Engineer: Which surface does this nanobody cover on its target, the eL8/eL30/eS12/Gadd45 domain-containing ribosomal protein from a Syntrophomonadaceae bacterium?

The target sequence is MGNHTAEKWRALLGFGFRSGKVITGTEATRSLLKKGQARLVWLAENASPRTQREFTQVCEENGVDWIVFSKKEILGLCTGQSPRAVLAIIDHQLARAILRVIRPDMPGK

The starting nanobody is QVQLQESGGGLVQPGGSLRLSCAASGTAFSSSSAGWYRQAPGKERELVASINIDGKPTYAESVEGRFTISRDNVKNTLYLQMNSLKPEDTAMYYCRDSKTGSWGQGTQVTVSS

A model of the two together, with the target as the first chain:
């Protein structure tokens, strides 16, 4: 409910992409998860059920946090790309910053 | 240390329902994702359902529409409502906390006529 009033996540995502801390795409994210390099996986709300099931399973198996937030079209716009169903955040501090902005009441551990 | 205790398994007929519970002590489920897994004899353990920190669920294709995962952060308990049970759902069911990687001891679900 607060995602439209808190445009900070869009800025964080765009900056993260330009600085190499956000990687987009299913193949790239899959590779990062295998290497233990993903800190947060971001799934679009309108990603296919198959895509959501695959990435949720891999994230759970590897202890990687995952969120479902916004639409692939918006995620694409934030990174200057076509629609993106899946993103990986590879920087721990950026992942925490995104989570705080999207869910400000979330426990900070 | 987190300790997980599953309950609610049992013997049911095909088409029946069961509700599994997983009580956690030592730490809360609220700061991590959590999931239910199952393992049938001679098979690998598989993820059945998961729920992220925002409460968004995801399900294995084989259980979609029949199972519902939920979490009560006040009671620190994870649930799996299992409806329209089939013989192929027979397995030992385990809960897991993703942050700690901890597993419960399991609860047996047997679906047989």
């Amino acid at each position: 409910m607060g995602n439209h009033t808190a445009e900070k996540w869009r800025a964080l995502l765009g900056f993260g992409f330009r600085s190499g801390k956000v990687i987009t795409g299913t193949e790239a994210t899959r590779s990062l998860l295998k290497k233990g390099q993903a800190r947060l996986v971001w799934l679009a709300e309108n990603a296919s059920p198959r895509t959501q099931r695959e990435f949720t399973q891999v994230c759970e198996e590897n202890g990687v946090d995952w969120i479902v937030f916004s639409k692939k079209e918006i995620l694409g716009l934030c990174t200057g790309q076509s629609p993106r169903a899946v993103l990986a955040i590879i920087d721990h501090q950026l992942a925490r910053a995104i989570l705080r902005v999207i869910r400000p009441d979330m426990p900070g551990k | 240390q987190v300790q997980l205790q599953e309950s609610g398994g049992g013997l049911v007929q095909p088409g029946g329902s069961l509700r599994l519970s997983c009580a956690a002590s030592g730490t809360a489920f609220s700061s991590s994702s959590a999931g239910w897994y199952r393992q049938a004899p001679g098979k690998e353990r598989e993820l059945v359902a998961s729920i992220n920190i925002d409460g968004k669920p995801t399900y294995a294709e084989s259980v979609e529409g029949r199972f519902t995962i939920s979490r009560d952060n006040v009671k620190n308990t994870l649930y799996l409502q299992m409806n329209s049970l089939k013989p192929e759902d027979t397995a030992m069911y385990y809960c897991r906390d993703s942050k700690t990687g901890s597993w419960g001891q399991g609860t047996q679900v047997t679906v047989s006529s």

Analyst: It covers a helix bearing the target's Arg53, Thr56, Gln57 and Glu60, the neighbouring strand with Trp66 and Val68, and a loop with Arg103 and Met106. All structures and outcomes here are computed by a prediction model, not measured. Numbering is sequential along each chain, without an antibody scheme. Every edit is made to the binder's incumbent, the best design so far.

Engineer: Does Ile51Val/Lys56Ser compromise binding relative to the starting design?

Analyst: Yes, predicted binding falls sharply, and no reliable pose emerges. In the incumbent's CDR2, Ile51 only grazes target Trp66, while Lys56 rests on target Val68. Serine may be too short to cover that valine, but the two edits cannot be separated.

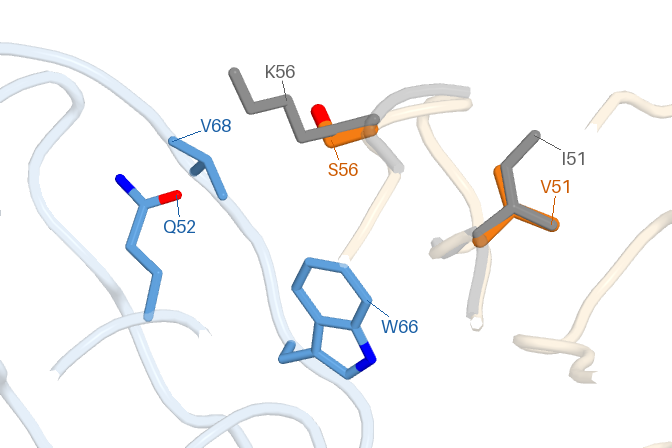
Ile51Val/Lys56Ser is overlaid on the incumbent's pose near target Trp66 and Val68, with old side chains gray, new ones orange and target residues blue. Here and below, any dashes link polar atoms that lie close in one sampled model; the discussion ignores those that don't recur across predictions.

Engineer: What is the expected effect of Asn52Gln/Ser98Lys?

Analyst: Much weaker binding is expected, with the placement left uncertain. The binder's Asn52 lies against target Trp66 and hydrogen-bonds to its backbone, and Ser98 in CDR3 hydrogen-bonds to target Glu60. Both replacements are polar but longer, so they may overshoot those partners.

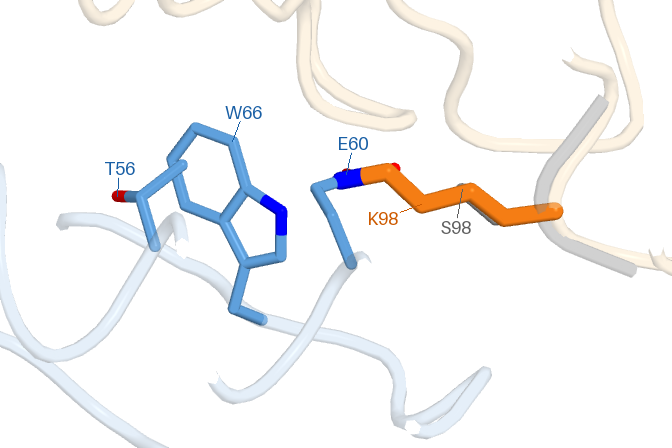
Ser98Lys is overlaid on the incumbent's pose near target Glu60 and Trp66.

Engineer: Would Thr58Pro/Tyr59Asp likely loosen the binder's hold?

Analyst: Yes, the modelled hold weakens greatly, without a dependable pose. The binder's Thr58 sits against target Arg53 and Thr56, and Tyr59 just brushes that arginine. Proline removes a backbone hydrogen-bond donor and could distort this end of CDR2, though losing the aromatic ring may matter too.

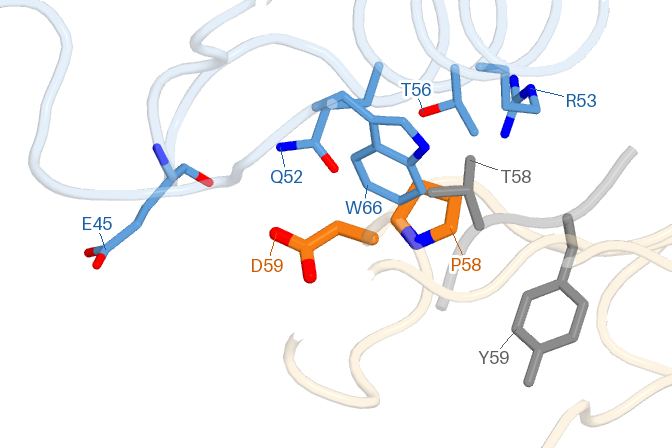
Thr58Pro/Tyr59Asp is overlaid on the incumbent's pose near target Arg53 and Thr56.

Engineer: Does Ser33Thr/Ile51Tyr compromise binding relative to the incumbent?

Analyst: Yes, heavily in the prediction, which settles on no clear arrangement. Ser33 in CDR1 hydrogen-bonds to target Glu60, while Ile51 hardly reaches the target. Threonine keeps the hydroxyl, so its extra methyl or the bulky tyrosine may be hard to accommodate.

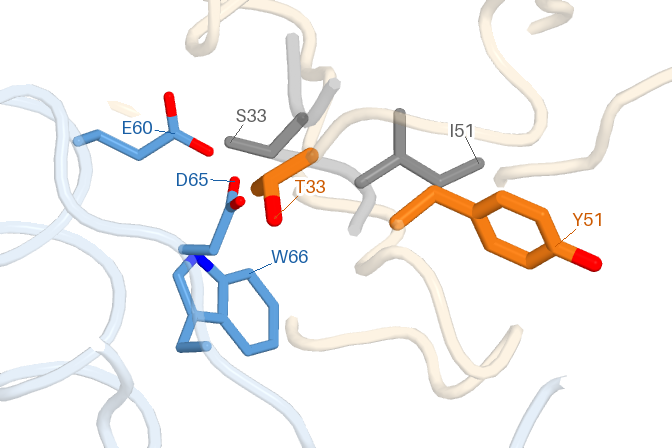
Ser33Thr/Ile51Tyr is shown with target Glu60, Asp65 and Trp66.

Engineer: What should we expect from Ser50Gly/Asn52Ile?

Analyst: A large drop in predicted binding, with no trustworthy pose. Glycine removes the CDR2 side chain that meets target Glu60, and isoleucine cannot supply asparagine's side-chain hydrogen bond to the target Trp66 backbone. Either loss could be responsible.

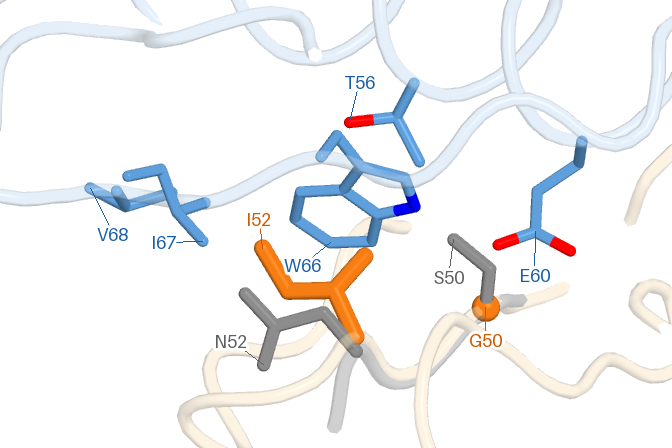
Ser50Gly/Asn52Ile is overlaid on the incumbent's pose near target Glu60 and Trp66.

Engineer: Would Asn52His/Asp54Asn likely compromise the hold?

Analyst: Yes, it is predicted to be far weaker, and the docking is unresolved. Histidine puts a ring where asparagine meets target Trp66. Meanwhile, neutralizing Asp54 in CDR2 removes the charge behind its salt bridge to target Arg103.

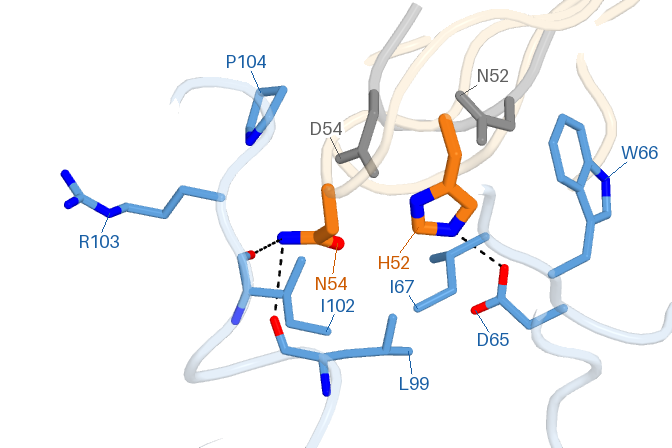
Asn52His/Asp54Asn is shown with target Trp66, Ile67 and Arg103.

Engineer: Does Ile53Leu compromise binding?

Analyst: No, predicted binding is about the same, so the incumbent stays. This CDR2 side chain trades contact with target Met106 for contact with target Asp65 and Leu99. The position seems to tolerate a reshaped hydrophobic group.

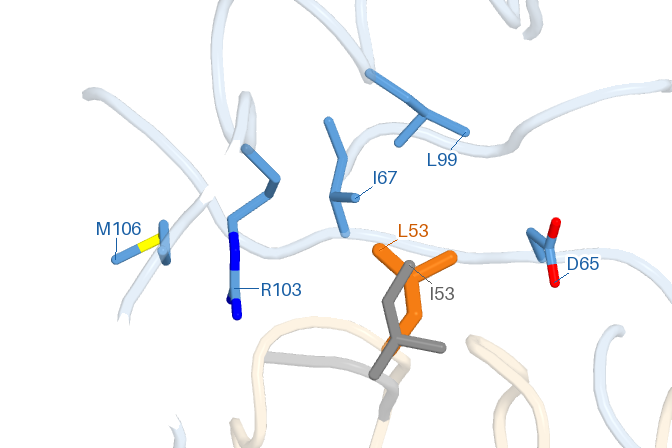
Ile53Leu is shown with target Asp65, Leu99 and Met106.

Engineer: What is the expected effect of Asn52Asp/Asp54Tyr?

Analyst: Binding is expected to diminish greatly, and no convincing pose appears. Aspartate matches asparagine's size but lacks its amide donor, which may be needed at the target Trp66 backbone. Tyrosine also gives up the charge pairing with target Arg103.

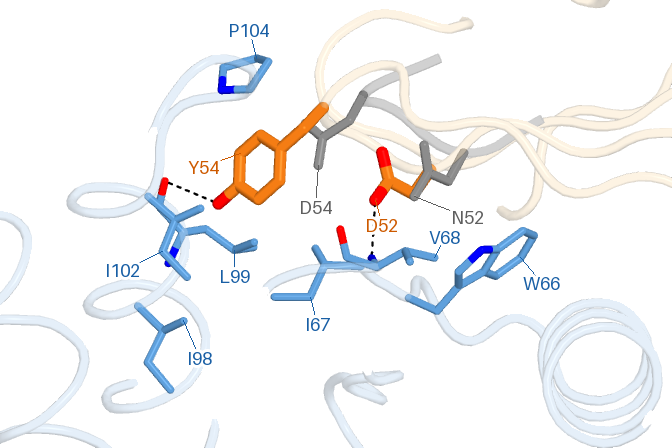
Asn52Asp/Asp54Tyr is shown with target Trp66, Ile67 and Val68.

Engineer: Would Asp54Glu/Thr58Val likely loosen the hold?

Analyst: No, the predicted hold tightens greatly, and this becomes the incumbent. Glu54 still touches target Arg103, without the salt bridge, and now lies against target Ile67 and hydrogen-bonds to the target Val68 backbone. Val58 keeps target Arg53 and Thr56 and adds Trp66. The binder's Ile53 also gains target Leu99, and its framework Glu61 gains target Arg53. Longer reach and a methyl in place of a hydroxyl could both contribute.

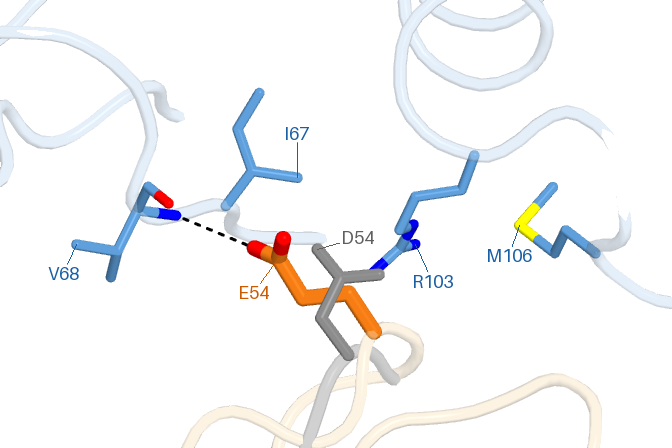
Asp54Glu is shown with target Ile67, Val68 and Arg103.

Engineer: Does Gly35Met compromise binding relative to that incumbent?

Analyst: Yes, the computed loss is large. Gly35 in CDR1 has no stable target contact. Methionine reaches target Glu60, while the binder's Ser50 shifts from that glutamate to target Trp66. I infer that the added bulk crowds a charged group better served by small polar neighbours.

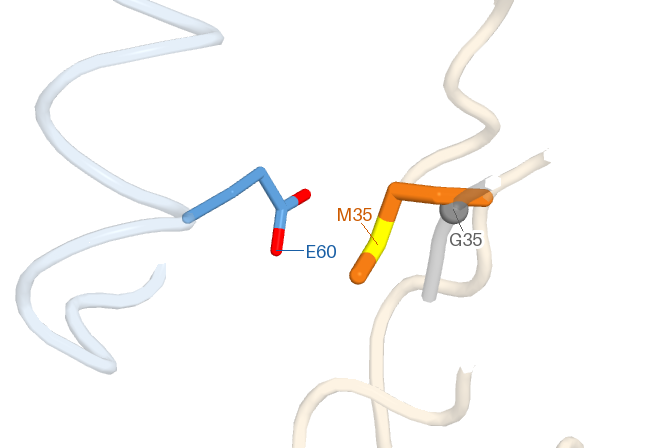
Gly35Met is shown with target Glu60.

Engineer: What is expected from Ser33Gly/Ser98Arg?

Analyst: Much weaker predicted binding. Glycine loses serine's hydrogen bond to target Glu60 and its contact with target Trp66. Ser98 only skims the target in this incumbent, whereas Arg98 meets target Gly63 and forms salt bridges with target Glu60 and Asp65. The binder's Glu61 gains a salt bridge to target Arg53, but Tyr59 loses its backbone hydrogen bond there. The new charge pairs apparently fail to offset the disruption.

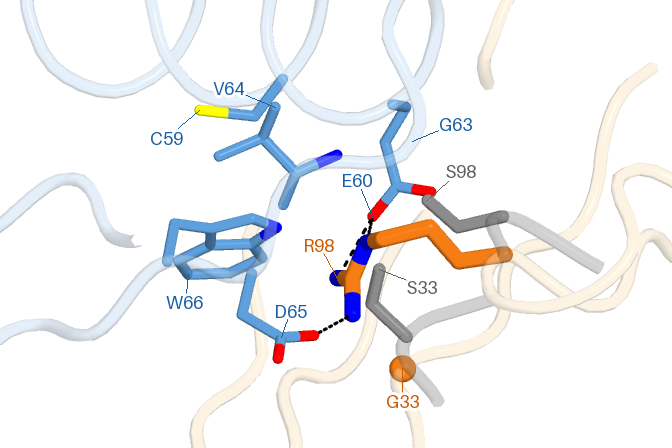
Ser33Gly/Ser98Arg is shown with target Glu60, Gly63, Asp65 and Trp66.

Engineer: Would Ser50Asn likely compromise the hold?

Analyst: Yes, severely in the model, which cannot place the binder reliably. Ser50 lies against target Glu60, and this lone edit suggests there is little room for a larger group, even a polar one.

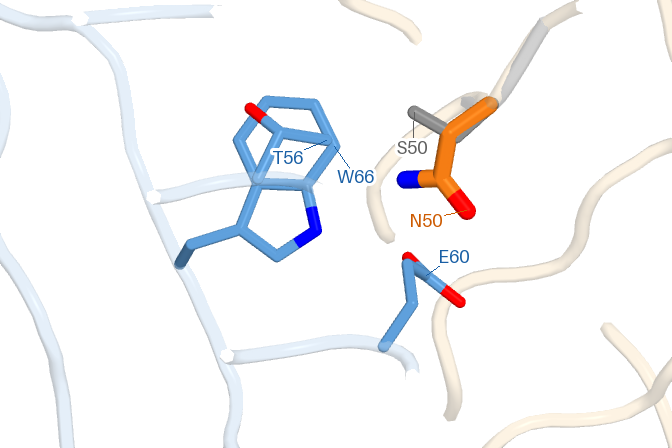
Ser50Asn is overlaid on the incumbent's pose near target Thr56, Glu60 and Trp66.

Engineer: Does Glu54Asp/Lys99Arg compromise binding?

Analyst: Yes, predicted binding drops steeply although both charges are preserved. The shorter Asp54 scarcely reaches target Ile67 and Arg103 and loses the hydrogen bond to the target Val68 backbone. In CDR3, Lys99 forms a salt bridge with target Asp65, while arginine finds no lasting partner. Geometry seems to matter beyond charge, though neither edit is isolated.

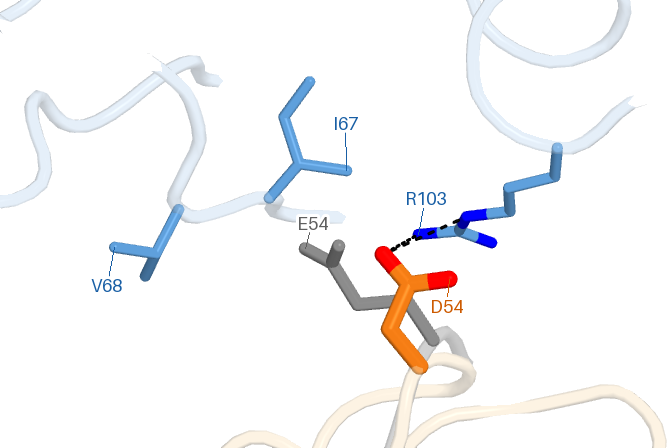
Glu54Asp is shown with target Ile67, Val68 and Arg103.

Engineer: What is the expected effect of Asn52Leu?

Analyst: A large expected loss, with no credible pose. Leucine is roughly asparagine's shape, but its side chain cannot hydrogen-bond to the target Trp66 backbone. Together with the paired edits here, this suggests the site needs an amide at just the right length.

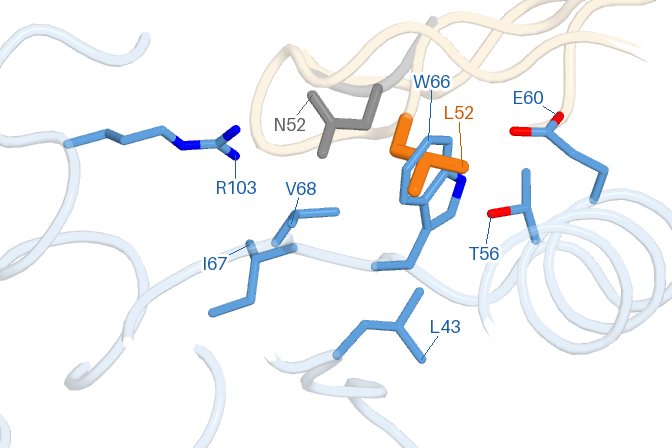
Asn52Leu is overlaid on the incumbent's pose near target Trp66, Ile67 and Val68.

Engineer: Would Ile53Pro likely loosen the hold?

Analyst: No, the modelled hold tightens, making this the incumbent. Ile53 touches target Leu99 and Arg103; proline keeps only the arginine, and the binder's Glu54 loses target Ile67. These contacts do not explain the gain. Proline may steady the CDR2 turn in a suitable shape.

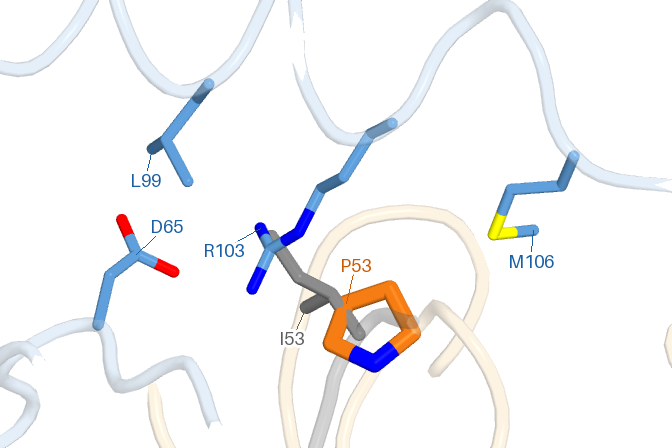
Ile53Pro is shown with target Leu99 and Arg103.

Engineer: Does Ser33Val/Ala34Leu compromise binding?

Analyst: Yes, it is predicted to be far worse, with the pose undetermined. Valine lacks the hydroxyl that bonds to target Glu60. Ala34, next along CDR1, makes only glancing contact with that glutamate, and leucine might disturb the nanobody's own packing.

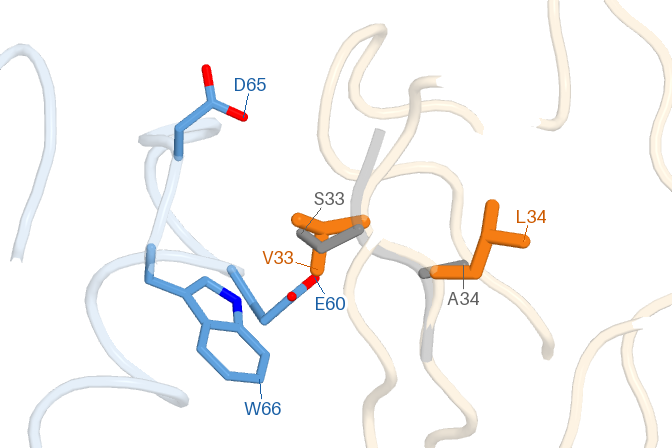
Ser33Val/Ala34Leu is overlaid on the incumbent's pose near target Glu60 and Trp66.

Engineer: What should we expect from Ser31Leu/Lys56Tyr?

Analyst: Stronger predicted binding, and both edits carry forward. Ser31 in CDR1 only brushes target Asp65, whereas leucine rests on target Pro107. Tyr56 preserves lysine's contact with target Val68 and adds a hydrogen bond to target Gln52. The binder's Ser98 also settles against target Glu60. Either larger side chain could help by extending the interface at its edge.

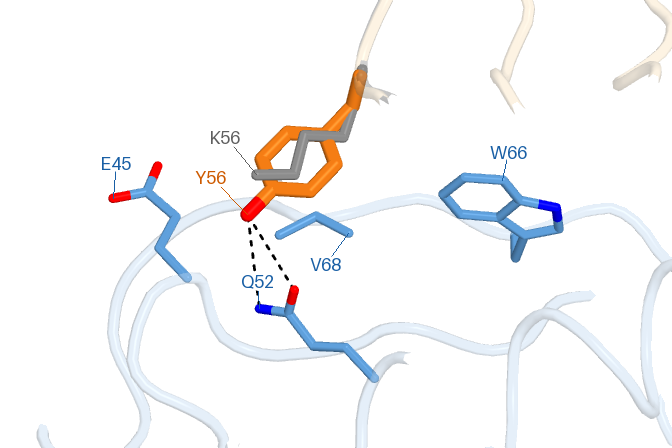
Lys56Tyr is shown with target Gln52, Trp66 and Val68.

Engineer: Which design comes out best overall?

Analyst: The one carrying Ser31Leu/Ile53Pro/Asp54Glu/Lys56Tyr/Thr58Val. It is predicted to bind far better than the start, with a confidently modelled interface.

Its sequence is QVQLQESGGGLVQPGGSLRLSCAASGTAFSLSSAGWYRQAPGKERELVASINPEGYPVYAESVEGRFTISRDNVKNTLYLQMNSLKPEDTAMYYCRDSKTGSWGQGTQVTVSS

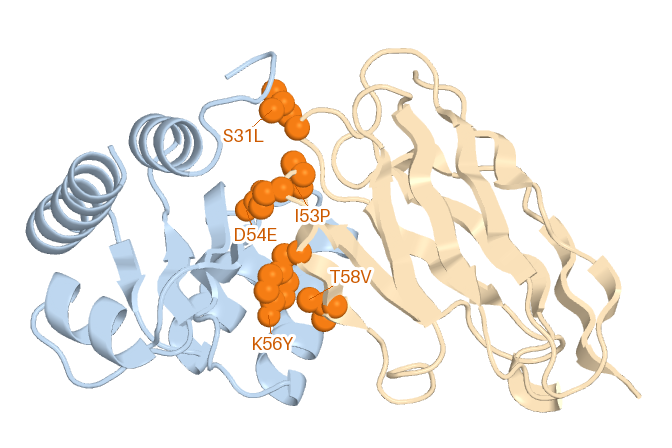
The final complex is shown with the target pale blue, the binder pale orange and side chains that differ from the start as orange spheres.

Engineer: What does this target want from a binder?

Analyst: The predictions favor a compact polar centre around target Glu60 and Trp66. On the binder, that means Ser33, Ser50 and Asn52, with Gly35 leaving room and Arg96 and Ser98 hydrogen-bonding to the target Glu60 backbone.

Around that centre, they favor binder Glu54, which forms a salt bridge with target Arg103 in the final design, a rigid Pro53 beside it, and Lys99 paired with target Asp65. Binder Val58 supplies a small hydrophobic group against the target's helix and Trp66, Tyr56 spans target Gln52 and Val68, and Leu31 covers target Pro107. Of these, only the proline's benefit is isolated.

They disfavor added bulk at binder positions 35 and 50, replacing Asn52 and, less certainly, changing Ser33 or shortening Glu54. Extra salt bridges are a poor trade if they come at the expense of the central hydrogen bonds.